Engineer: What is the target here?

Analyst: An N-acetyltransferase from the Pseudomonas aeruginosa group, possibly just one domain of it. Enzymes of this family move an acetyl group from acetyl-CoA onto an amine.

MELLRGQPELLRDGIDPLQIRFEPITDEAIEASQLWGKDAELYRWEDVPSWKDKDRKGFDLSLWYGFQLCGLCYATPRKSSICIKLILLEGNPDDSHPLKGEVASLALLAIDYYARMIKCTEIEVQDPEPLVVPWYQELGFAYVEDGRLVIQVNG

Engineer: And the site?

Analyst: Much of it is greasy. A helix presents Leu106, Leu109, Tyr113 and Met117, and a neighboring strand adds Ile20 and Phe22. Around them lie charged residues: Arg56 and Lys57 in a loop, Lys119 in another, and Glu102 and Asp112 on helices.

Engineer: The binder is a 78-residue minibinder built from helices. This is the starting sequence, and so the first running best.

MISKFQKVFEFLKDDEEFKKILEKSKKIFEKYEKGEFKSESEFQSAFFKDLQDLLEFLKRSGLLPYLLGGFSSFFSSQ

Structure prediction before any mutation:
């Protein structure tokens, strides 16, 4: 029964949209991510302030349901490019969190919107692990001639 | 195939409220590029307020449940 309670229909039925928040990756988000344990790559999120010092257009996002951290991502535009790179995307490893299965869609919505704001026309996944490539392809990403895994912004 | 998150924006491409929200975001970024914010923190605060306006609009319009898989399950059964 516990395994079945993690099913999408249960999460859909119990989701209060008013609890969904987009925040930057603040110290609060970094501290919450440290509770995820060693199976998450938590030390990378502690480095976000350092990344942003070197990258004024970096997009850092924490995704919350009430006070529960559900996801984190970081994306940044290429220097000379109409392209924004998705560098990291990580969901809360606890399968019972309210936004299980939805973290990528919400993060990519925000990244697509940010791309429109800074006039990027492409989103690229940087160095995708081979096992997750089909998942990005289901989201609409495709390999382009130069080998990048890309989705167009504005079609 | 169009992804769920892009279907949201495709639906909204001609919506006047969405266009106003996005135009405000673009002006926030233009102000940032001109160095007109006092700090990175002020830019980030202004942008995330506008991002929250987008999220609130998606909640009111019913497009957020679509993104969260509820509409997706509903539509895929059609």
């Amino acid at each position: 029964m516990e395994l079945l309670r993690g099913q999408p229909e249960l999460l859909r039925d119990g989701i209060d949209p008013l609890q969904i928040r987009f925040e930057p990756i603040t110290d609060e988000a970094i501290e919450a991510s440290q509770l995820w344990g060693k199976d998450a790559e938590l030390y990378r999120w502690e480095d976000v302030p350092s990344w942003k010092d070197k990258d004024r257009k970096g997009f850092d996002l924490s995704l919350w349901y009430g006070f529960q951290l559900c996801g984190l991502c970081y994306a940044t535009p290429r220097k000379s490019s109409i392209c924004i790179k998705l560098i990291l995307l990580e969901g809360n490893p606890d399968d019972s969190h309210p936004l299980k299965g939805e973290v990528a869609s919400l993060a990519l919505l925000a990244i697509d919107y940010y791309a429109r704001m800074i006039k990027c026309t492409e989103i690229e996944v940087q160095d995708p692990e081979p096992l997750v490539v089909p998942w990005y392809q289901e989201l609409g990403f495709a390999y382009v001639e130069d080998g990048r895994l890309v989705i167009q912004v504005n079609g | 195939m169009i992804s769920k998150f892009q279907k949201v924006f495709e639906f909204l491409k001609d919506d006047e409220e969405f266009k106003k929200i996005l135009e405000k975001s673009k002006k926030i970024f233009e102000k940032y590029e001109k160095g007109e914010f006092k700090s990175e923190s002020e830019f980030q605060s202004a942008f995330f307020k506008d991002l929250q306006d987008l999220l609130e609009f998606l909640k009111r319009s019913g497009l957020l449940p679509y993104l969260l898989g509820g509409f997706s399950s509903f539509f895929s059964s059609q």

Analyst: Bear in mind that the structures are models, and that any change in binding given here is computed; none has been measured.

Engineer: I hope you don't mind my asking, but does Leu68Arg + Gly70Asp reduce how well the binder holds onto the target?

Analyst: Yes, the predicted hold is much reduced, so the running best stays. Leu68, on the binder's fourth helix, packs against the target's Glu102 and Leu106. Arg68 keeps Glu102 but loses Leu106, while residue 70 has no steady contact either way. The pose also shifts, and Phe5 and Val8 let go of Leu109. A likely reason is that a charged side chain suits greasy Leu106 poorly, though the two mutations aren't separated.

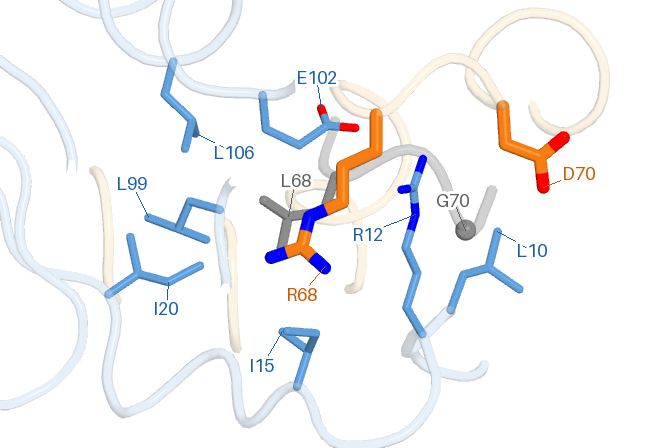
Leu68Arg + Gly70Asp, with the old side chains in gray, the new ones in orange and target residues including Leu106, Glu102 and Ile20 in blue. Each close-up shows one of several predicted models, with close polar atoms joined by dashes; the description keeps to bonds found in a majority of the models.

Engineer: True or false: with Ser3Lys + Phe47Trp, the binder no longer binds the target as well as the running best.

Analyst: False; it is predicted to bind about as well, and the running best is kept. Ser3, in the loop before the first helix, hydrogen-bonds through its side chain to the backbone of the target's Leu139; Lys3 has no steady contact. On the third helix, Phe47 packs on Phe59, Tyr114 and Met117, and Trp47 keeps all three and adds Tyr113. The larger aromatic may offset losses near the first helix, where Gln6 drops its hydrogen bond to Asp112, but this mutant can't prove it.

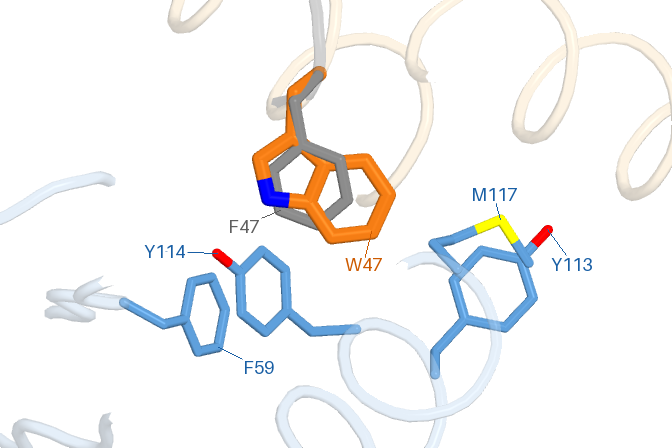
Close-up of Phe47Trp beside the target's Phe59, Tyr113, Tyr114 and Met117.

Engineer: Evaluate how Leu54Val + Leu55Val affects this binder compared with the running best.

Analyst: It probably underperforms the reference by a wide margin, so it isn't carried forward. Both residues sit on the third helix. Residue 54 packs on the target's Tyr113 before and after. Leu55 covers Ile20, Arg21 and Phe22, but Val55 reaches only Phe22. Valine is smaller, which plausibly leaves that strand less well covered. The pose shifts too, and Gln6 loses its hydrogen bond to Asp112, so the blame can't be pinned on one position.

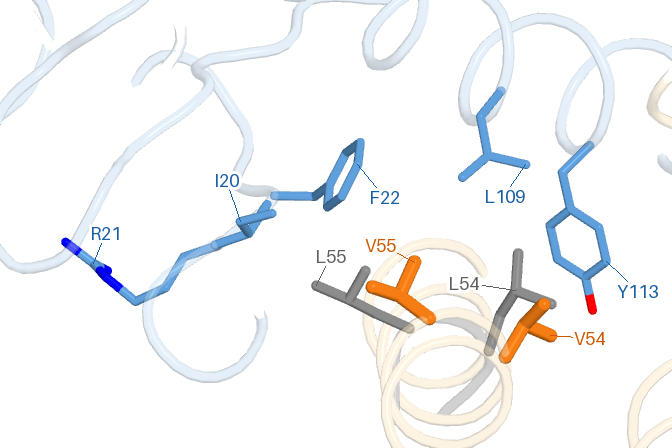
Close-up of Leu54Val + Leu55Val near the target's Ile20, Arg21, Phe22 and Tyr113.

Engineer: Does Phe9Trp + Leu51Trp weaken the binder's hold?

Analyst: No, the hold is predicted to be essentially unaffected, and the running best stands. Phe9, on the first helix, packs on Leu109, Asp112, Tyr113 and Arg116; Trp9 keeps only the last two. Leu51, on the third helix, touches Phe22 and Tyr113, and Trp51 adds Leu109 and Ala110. The bulkier Trp51 seems to take over some of the greasy surface that Trp9 gives up, which would fit a balanced result.

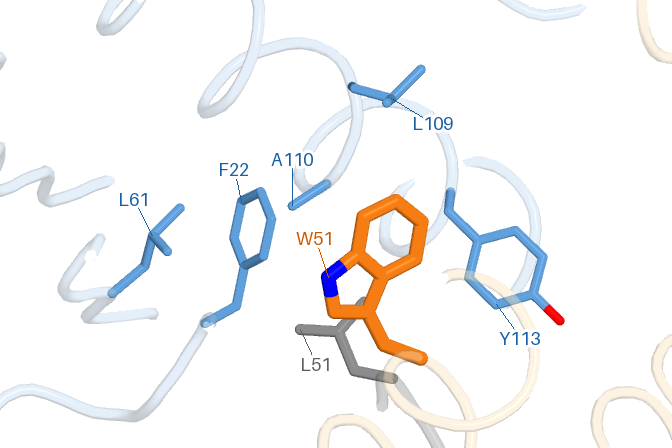
Close-up of Leu51Trp with the target's Phe22, Leu109, Ala110 and Tyr113.

Engineer: True or false: with Ser3Lys alone, the binder no longer binds as well as the running best.

Analyst: True, it is predicted to bind far less well, and the mutation is dropped. Lys3 again loses the hydrogen bond to the backbone of Leu139 and the packing there. Gln6 also loses Asp112 and Ile151. Those losses appeared in the earlier mutant that carried Phe47Trp as well, yet that one held level. The comparison suggests Trp47 can compensate for Lys3, though the contacts don't fully show how.

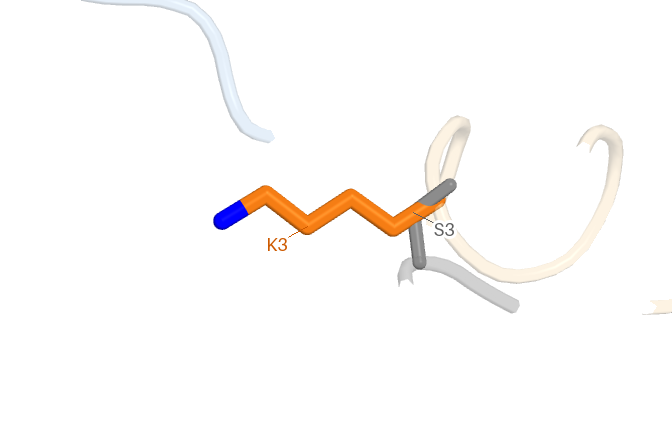
Close-up of Ser3Lys, with the old binder laid onto the new pose and no target residue near enough to be drawn.

Engineer: Evaluate how Phe29Asp + Gln44Ser affects this binder compared with the running best.

Analyst: It probably outperforms the reference, and it becomes the new running best. Phe29, on the second helix, packs on the target's Lys57, Met117 and Ile118. Asp29 keeps Met117 and Ile118 and forms salt bridges with Lys57 and Lys119. On the third helix, Gln44 gives up packing on Pro24 and a hydrogen bond to Asp60, while Ser44 hydrogen-bonds to Lys52. An acid between two lysines is a sensible match of charge, but the gain belongs to the pair of mutations.

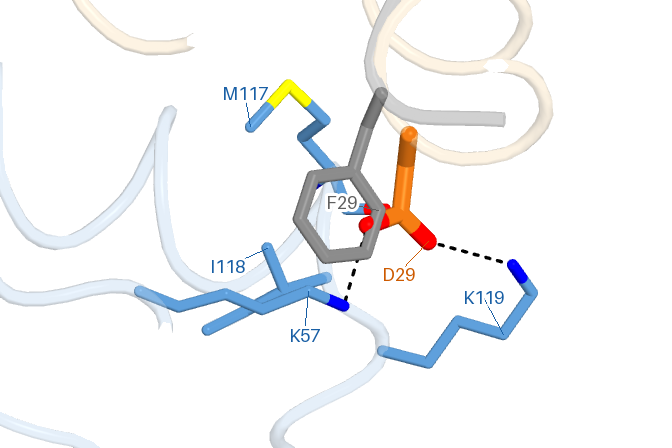
Close-up of Phe29Asp with the target's Lys57, Met117, Ile118 and Lys119.

Engineer: With Asp29 and Ser44 now in place, does Ser76Pro reduce the hold?

Analyst: No, the predicted hold is about the same, and the running best doesn't change. Ser76 lies in the loop near the binder's end and has only a marginal contact with the target's Gly101. Pro76 has none that lasts. With so little contact to lose, a neutral result is unsurprising.

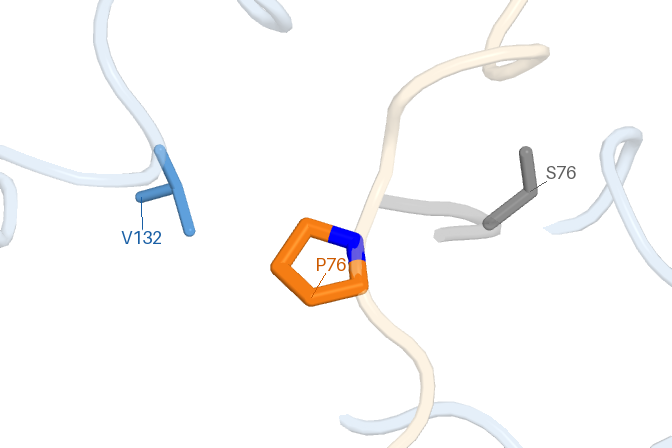
Close-up of Ser76Pro near the target's Val132, with the old binder laid onto the new pose.

Engineer: True or false: Tyr32Gln leaves the binder worse than the running best.

Analyst: False; it is predicted to bind about equally well, so the running best is retained. Tyr32, on the second helix, packs on the target's Arg56 and Lys57, and Gln32 makes no steady contact. The pose shifts, and Asp29 loses its salt bridge with Lys57, while Asp50 and Leu51 gain packing on Tyr113. Those gains may make up for the losses.

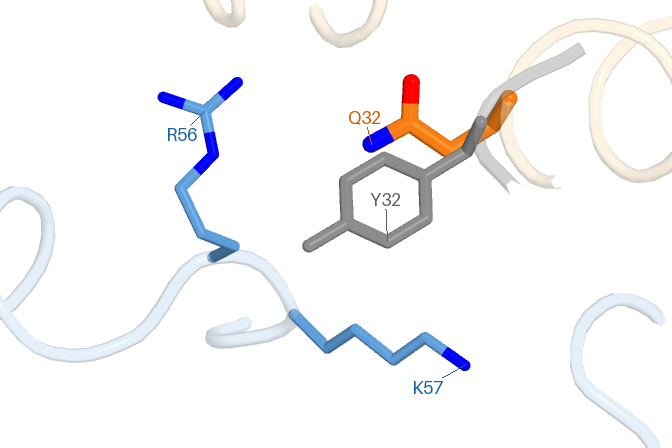
Close-up of Tyr32Gln near the target's Arg56 and Lys57.

Engineer: Evaluate Gln6His + Asp50Asn against the running best.

Analyst: It probably matches the reference, and it isn't carried forward. On the first helix, Gln6's side chain hydrogen-bonds to the backbone of the target's Gln152. His6 does the same and extends to Val153 and Asn154. On the third helix, Asn50 keeps Asp50's hydrogen bond to Tyr113. Both replacements are polar and can still hydrogen-bond, which fits the small change.

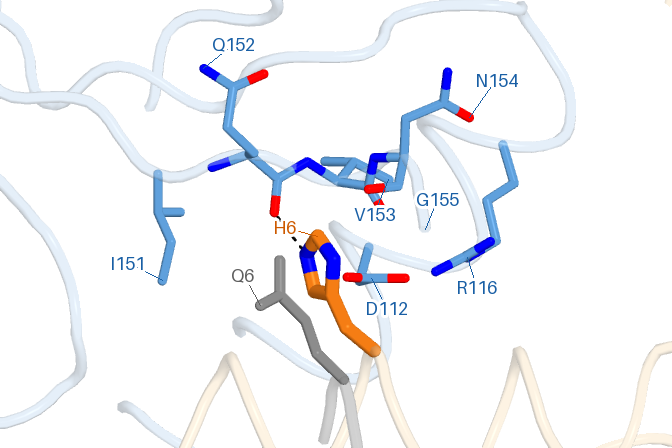
Close-up of Gln6His with the target's Gln152, Val153 and Asn154.

Engineer: Does Phe74Tyr, on the short last helix, loosen the hold?

Analyst: No, the hold is predicted to stay about where it was, as does the running best. Phe74 packs on the target's Trp135, and Tyr74 loses that contact. Its loss without a clear penalty suggests this contact contributes little.

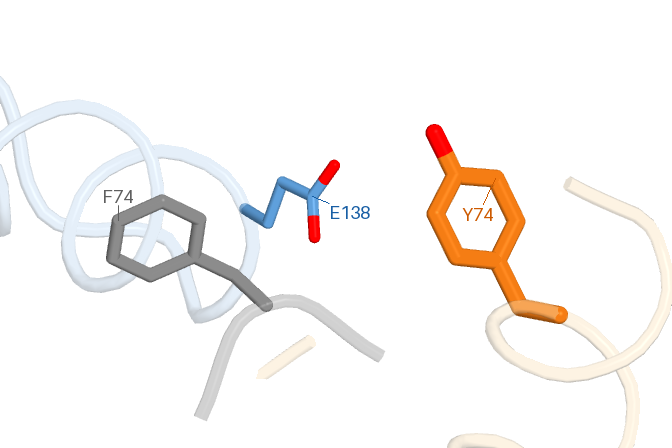
Close-up of Phe74Tyr near the target's Glu138, with the old binder laid onto the new pose.

Engineer: True or false: with Phe75Glu, next door, the binder falls behind the running best.

Analyst: False; the prediction puts them about level, and the running best stays. Phe75 also packs on Trp135. Glu75 leaves it and instead uses its side chain to hydrogen-bond to the backbone of Gly101. A polar contact replaces a greasy one, with no clear net effect.

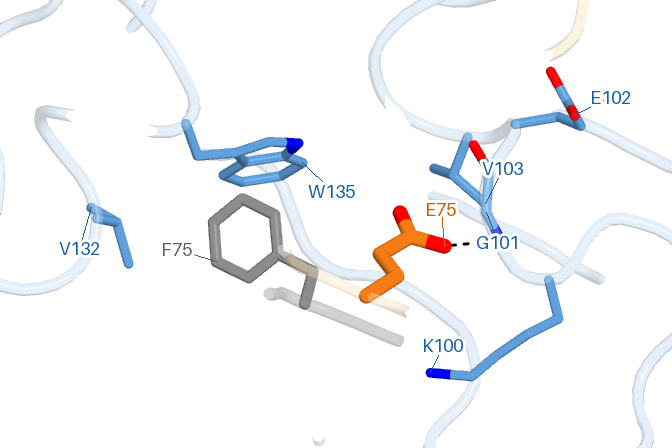
Close-up of Phe75Glu with the target's Gly101, Glu102 and Trp135.

Engineer: Evaluate Leu68Phe + Ser77Ala against the running best.

Analyst: It probably matches the reference, so nothing changes hands. Leu68 now packs on the target's Ile20, Glu102 and Leu106. Phe68 keeps all three and adds Ile15. Residue 77, in the end loop, has no steady contact before or after. Phenylalanine is also greasy, so it plausibly suits this patch, but the extra contact brings no clear predicted gain.

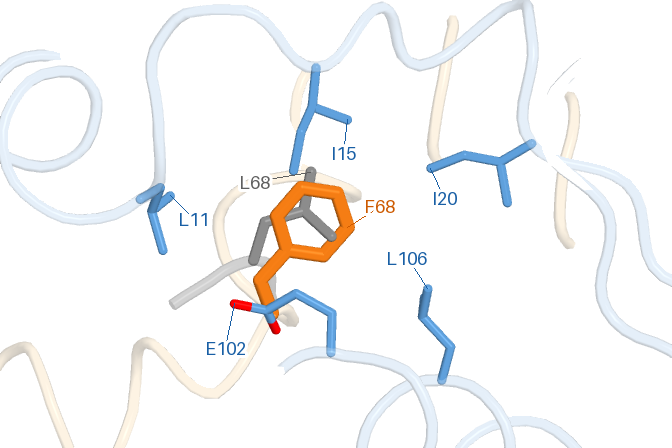
Close-up of Leu68Phe with the target's Ile15, Ile20, Glu102 and Leu106.

Engineer: Does Gln6Trp + Tyr66Phe cost the binder any of its grip?

Analyst: No, the predicted grip is about the same, and the running best is kept. Trp6 moves the side chain's hydrogen bond from the backbone of Gln152 to that of Asn154, and packs there. On the fourth helix, residue 66 packs on the target's Leu4 either way. Phe9 loses Tyr113, while Met1 and Ile2 gain contacts with Leu139 and Ile151, so gains and losses may roughly cancel.

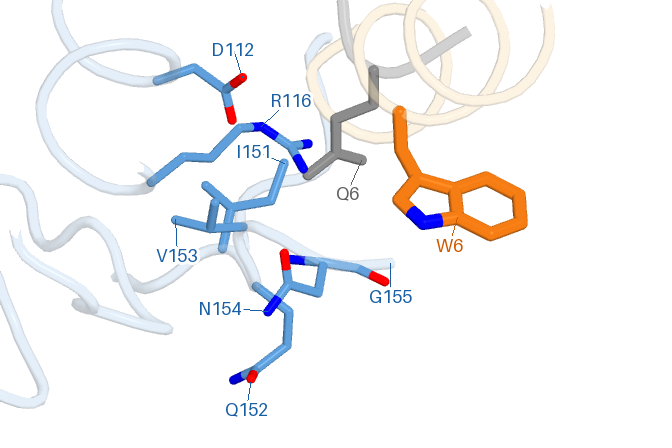
Close-up of Gln6Trp with the target's Ile151, Gln152, Val153 and Asn154.

Engineer: True or false: with Pro65Asp, the binder no longer binds as well as the running best.

Analyst: False; it is predicted to bind better, and it becomes the new running best. Pro65, on the fourth helix, packs on the target's Leu11. Asp65 only grazes Leu10 and Pro17, so its own contacts don't explain the gain. Elsewhere, Val8 regains Leu109, Phe18 regains Tyr113 and Leu67 picks up Ser105, while Asp29 loses its salt bridge with Lys119 but keeps the one with Lys57.

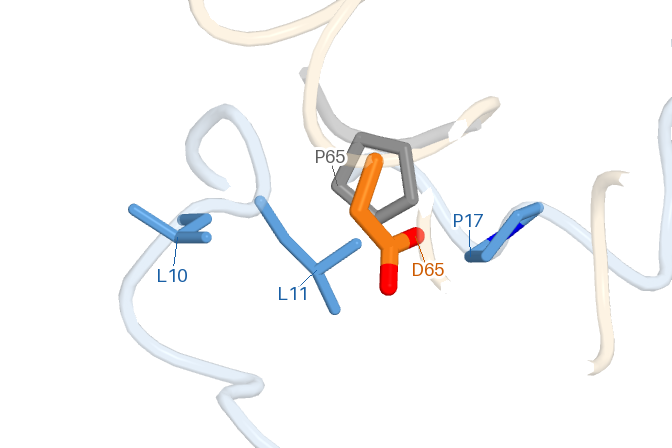
Close-up of Pro65Asp with the target's Leu10, Leu11 and Pro17.

Engineer: With Asp65 carried forward, evaluate Asp29Glu + Leu63Lys.

Analyst: It probably underperforms the reference by a large margin, and it is set aside. Asp29 forms a salt bridge with the target's Lys57 and packs on Met117 and Ile118. Glu29 switches its salt bridge to Lys119 and loses Ile118. On the fourth helix, Leu63 has a marginal contact with Leu4, and Lys63 has none. The pose shifts, and Phe5 and Gln6 lose Ile151. The same charge at position 29 evidently doesn't guarantee the same fit, but either mutation could be responsible.

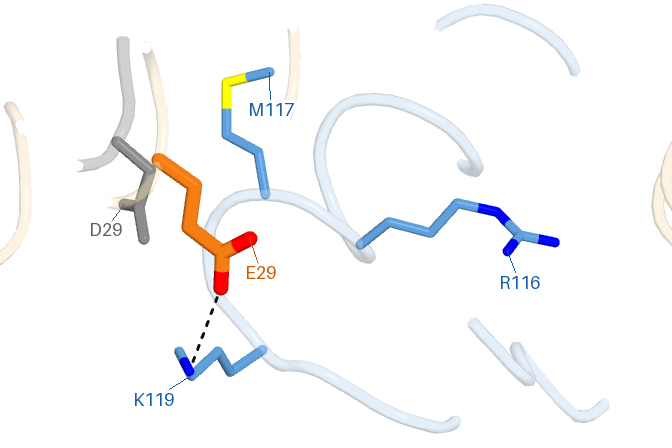
Close-up of Asp29Glu with the target's Met117 and Lys119, with the old binder laid onto the new pose.

Engineer: Does Asp29Phe, which restores the original residue there, reduce the hold?

Analyst: No, the hold is predicted to be about the same, and the running best remains. Phe29 packs on Lys57, Met117 and Ile118, giving up the salt bridge with Lys57. Greasy packing seems able to stand in for the charge pairing, so Asp29 can't be credited with the earlier gain it shared with Ser44.

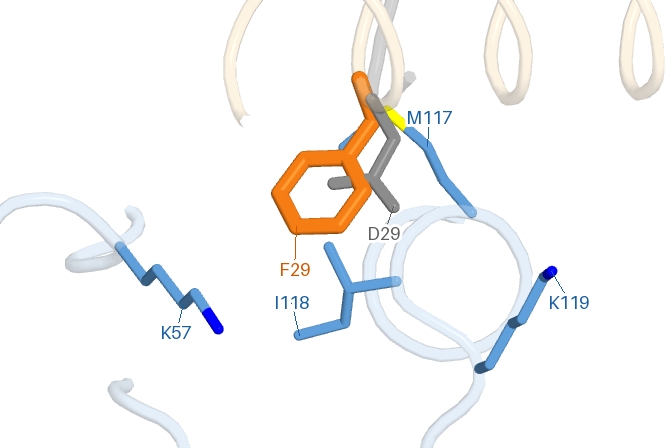
Close-up of Asp29Phe with the target's Lys57, Met117, Ile118 and Lys119.

Engineer: Which design is the overall best?

Analyst: The one carrying Phe29Asp, Gln44Ser and Pro65Asp, predicted to bind far better than the start.

MISKFQKVFEFLKDDEEFKKILEKSKKIDEKYEKGEFKSESEFSSAFFKDLQDLLEFLKRSGLLDYLLGGFSSFFSSQ

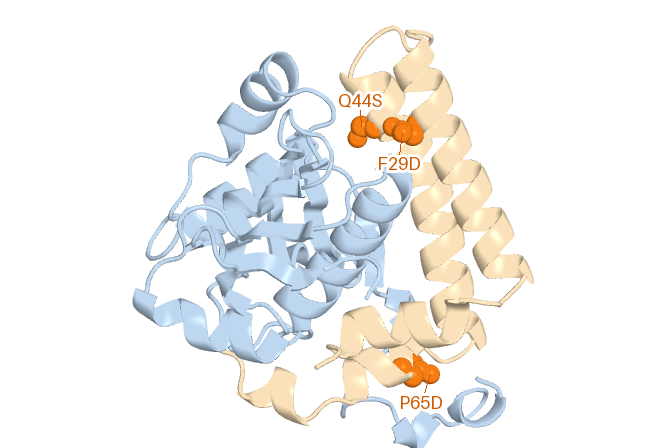
The whole final complex, with the target in pale blue, the binder in pale orange and the side chains that differ from the start as orange spheres.

Engineer: So what does this target want from a binder?

Analyst: The predictions favor a broad greasy core. Phe5, Phe9, Phe47, Leu51, Leu54 and Leu67 gather around Leu109, Tyr113 and their neighbors, while Phe48 and Leu55 cover the strand at Phe22. Tryptophan looks tolerable at 9 and 51 together, and at 47 alongside Lys3. Trimming Leu54 and Leu55 together to valine is best avoided. Position 68 favors a greasy side chain: leucine or phenylalanine fits, while arginine, tried with Gly70Asp, does badly.

Around that core, polar groups help. Keep Ser3 unless something compensates, since lysine alone there is costly. Position 6 accepts glutamine, histidine or tryptophan, the last two tested only in pairs. Near Lys57, position 29 takes aspartate or phenylalanine; glutamate is doubtful, having been tried only with Leu63Lys. Aspartate is favored over proline at 65, for reasons the contacts leave open. Tyr32 and the tail at 74 to 76 appear forgiving, so they are reasonable places to vary.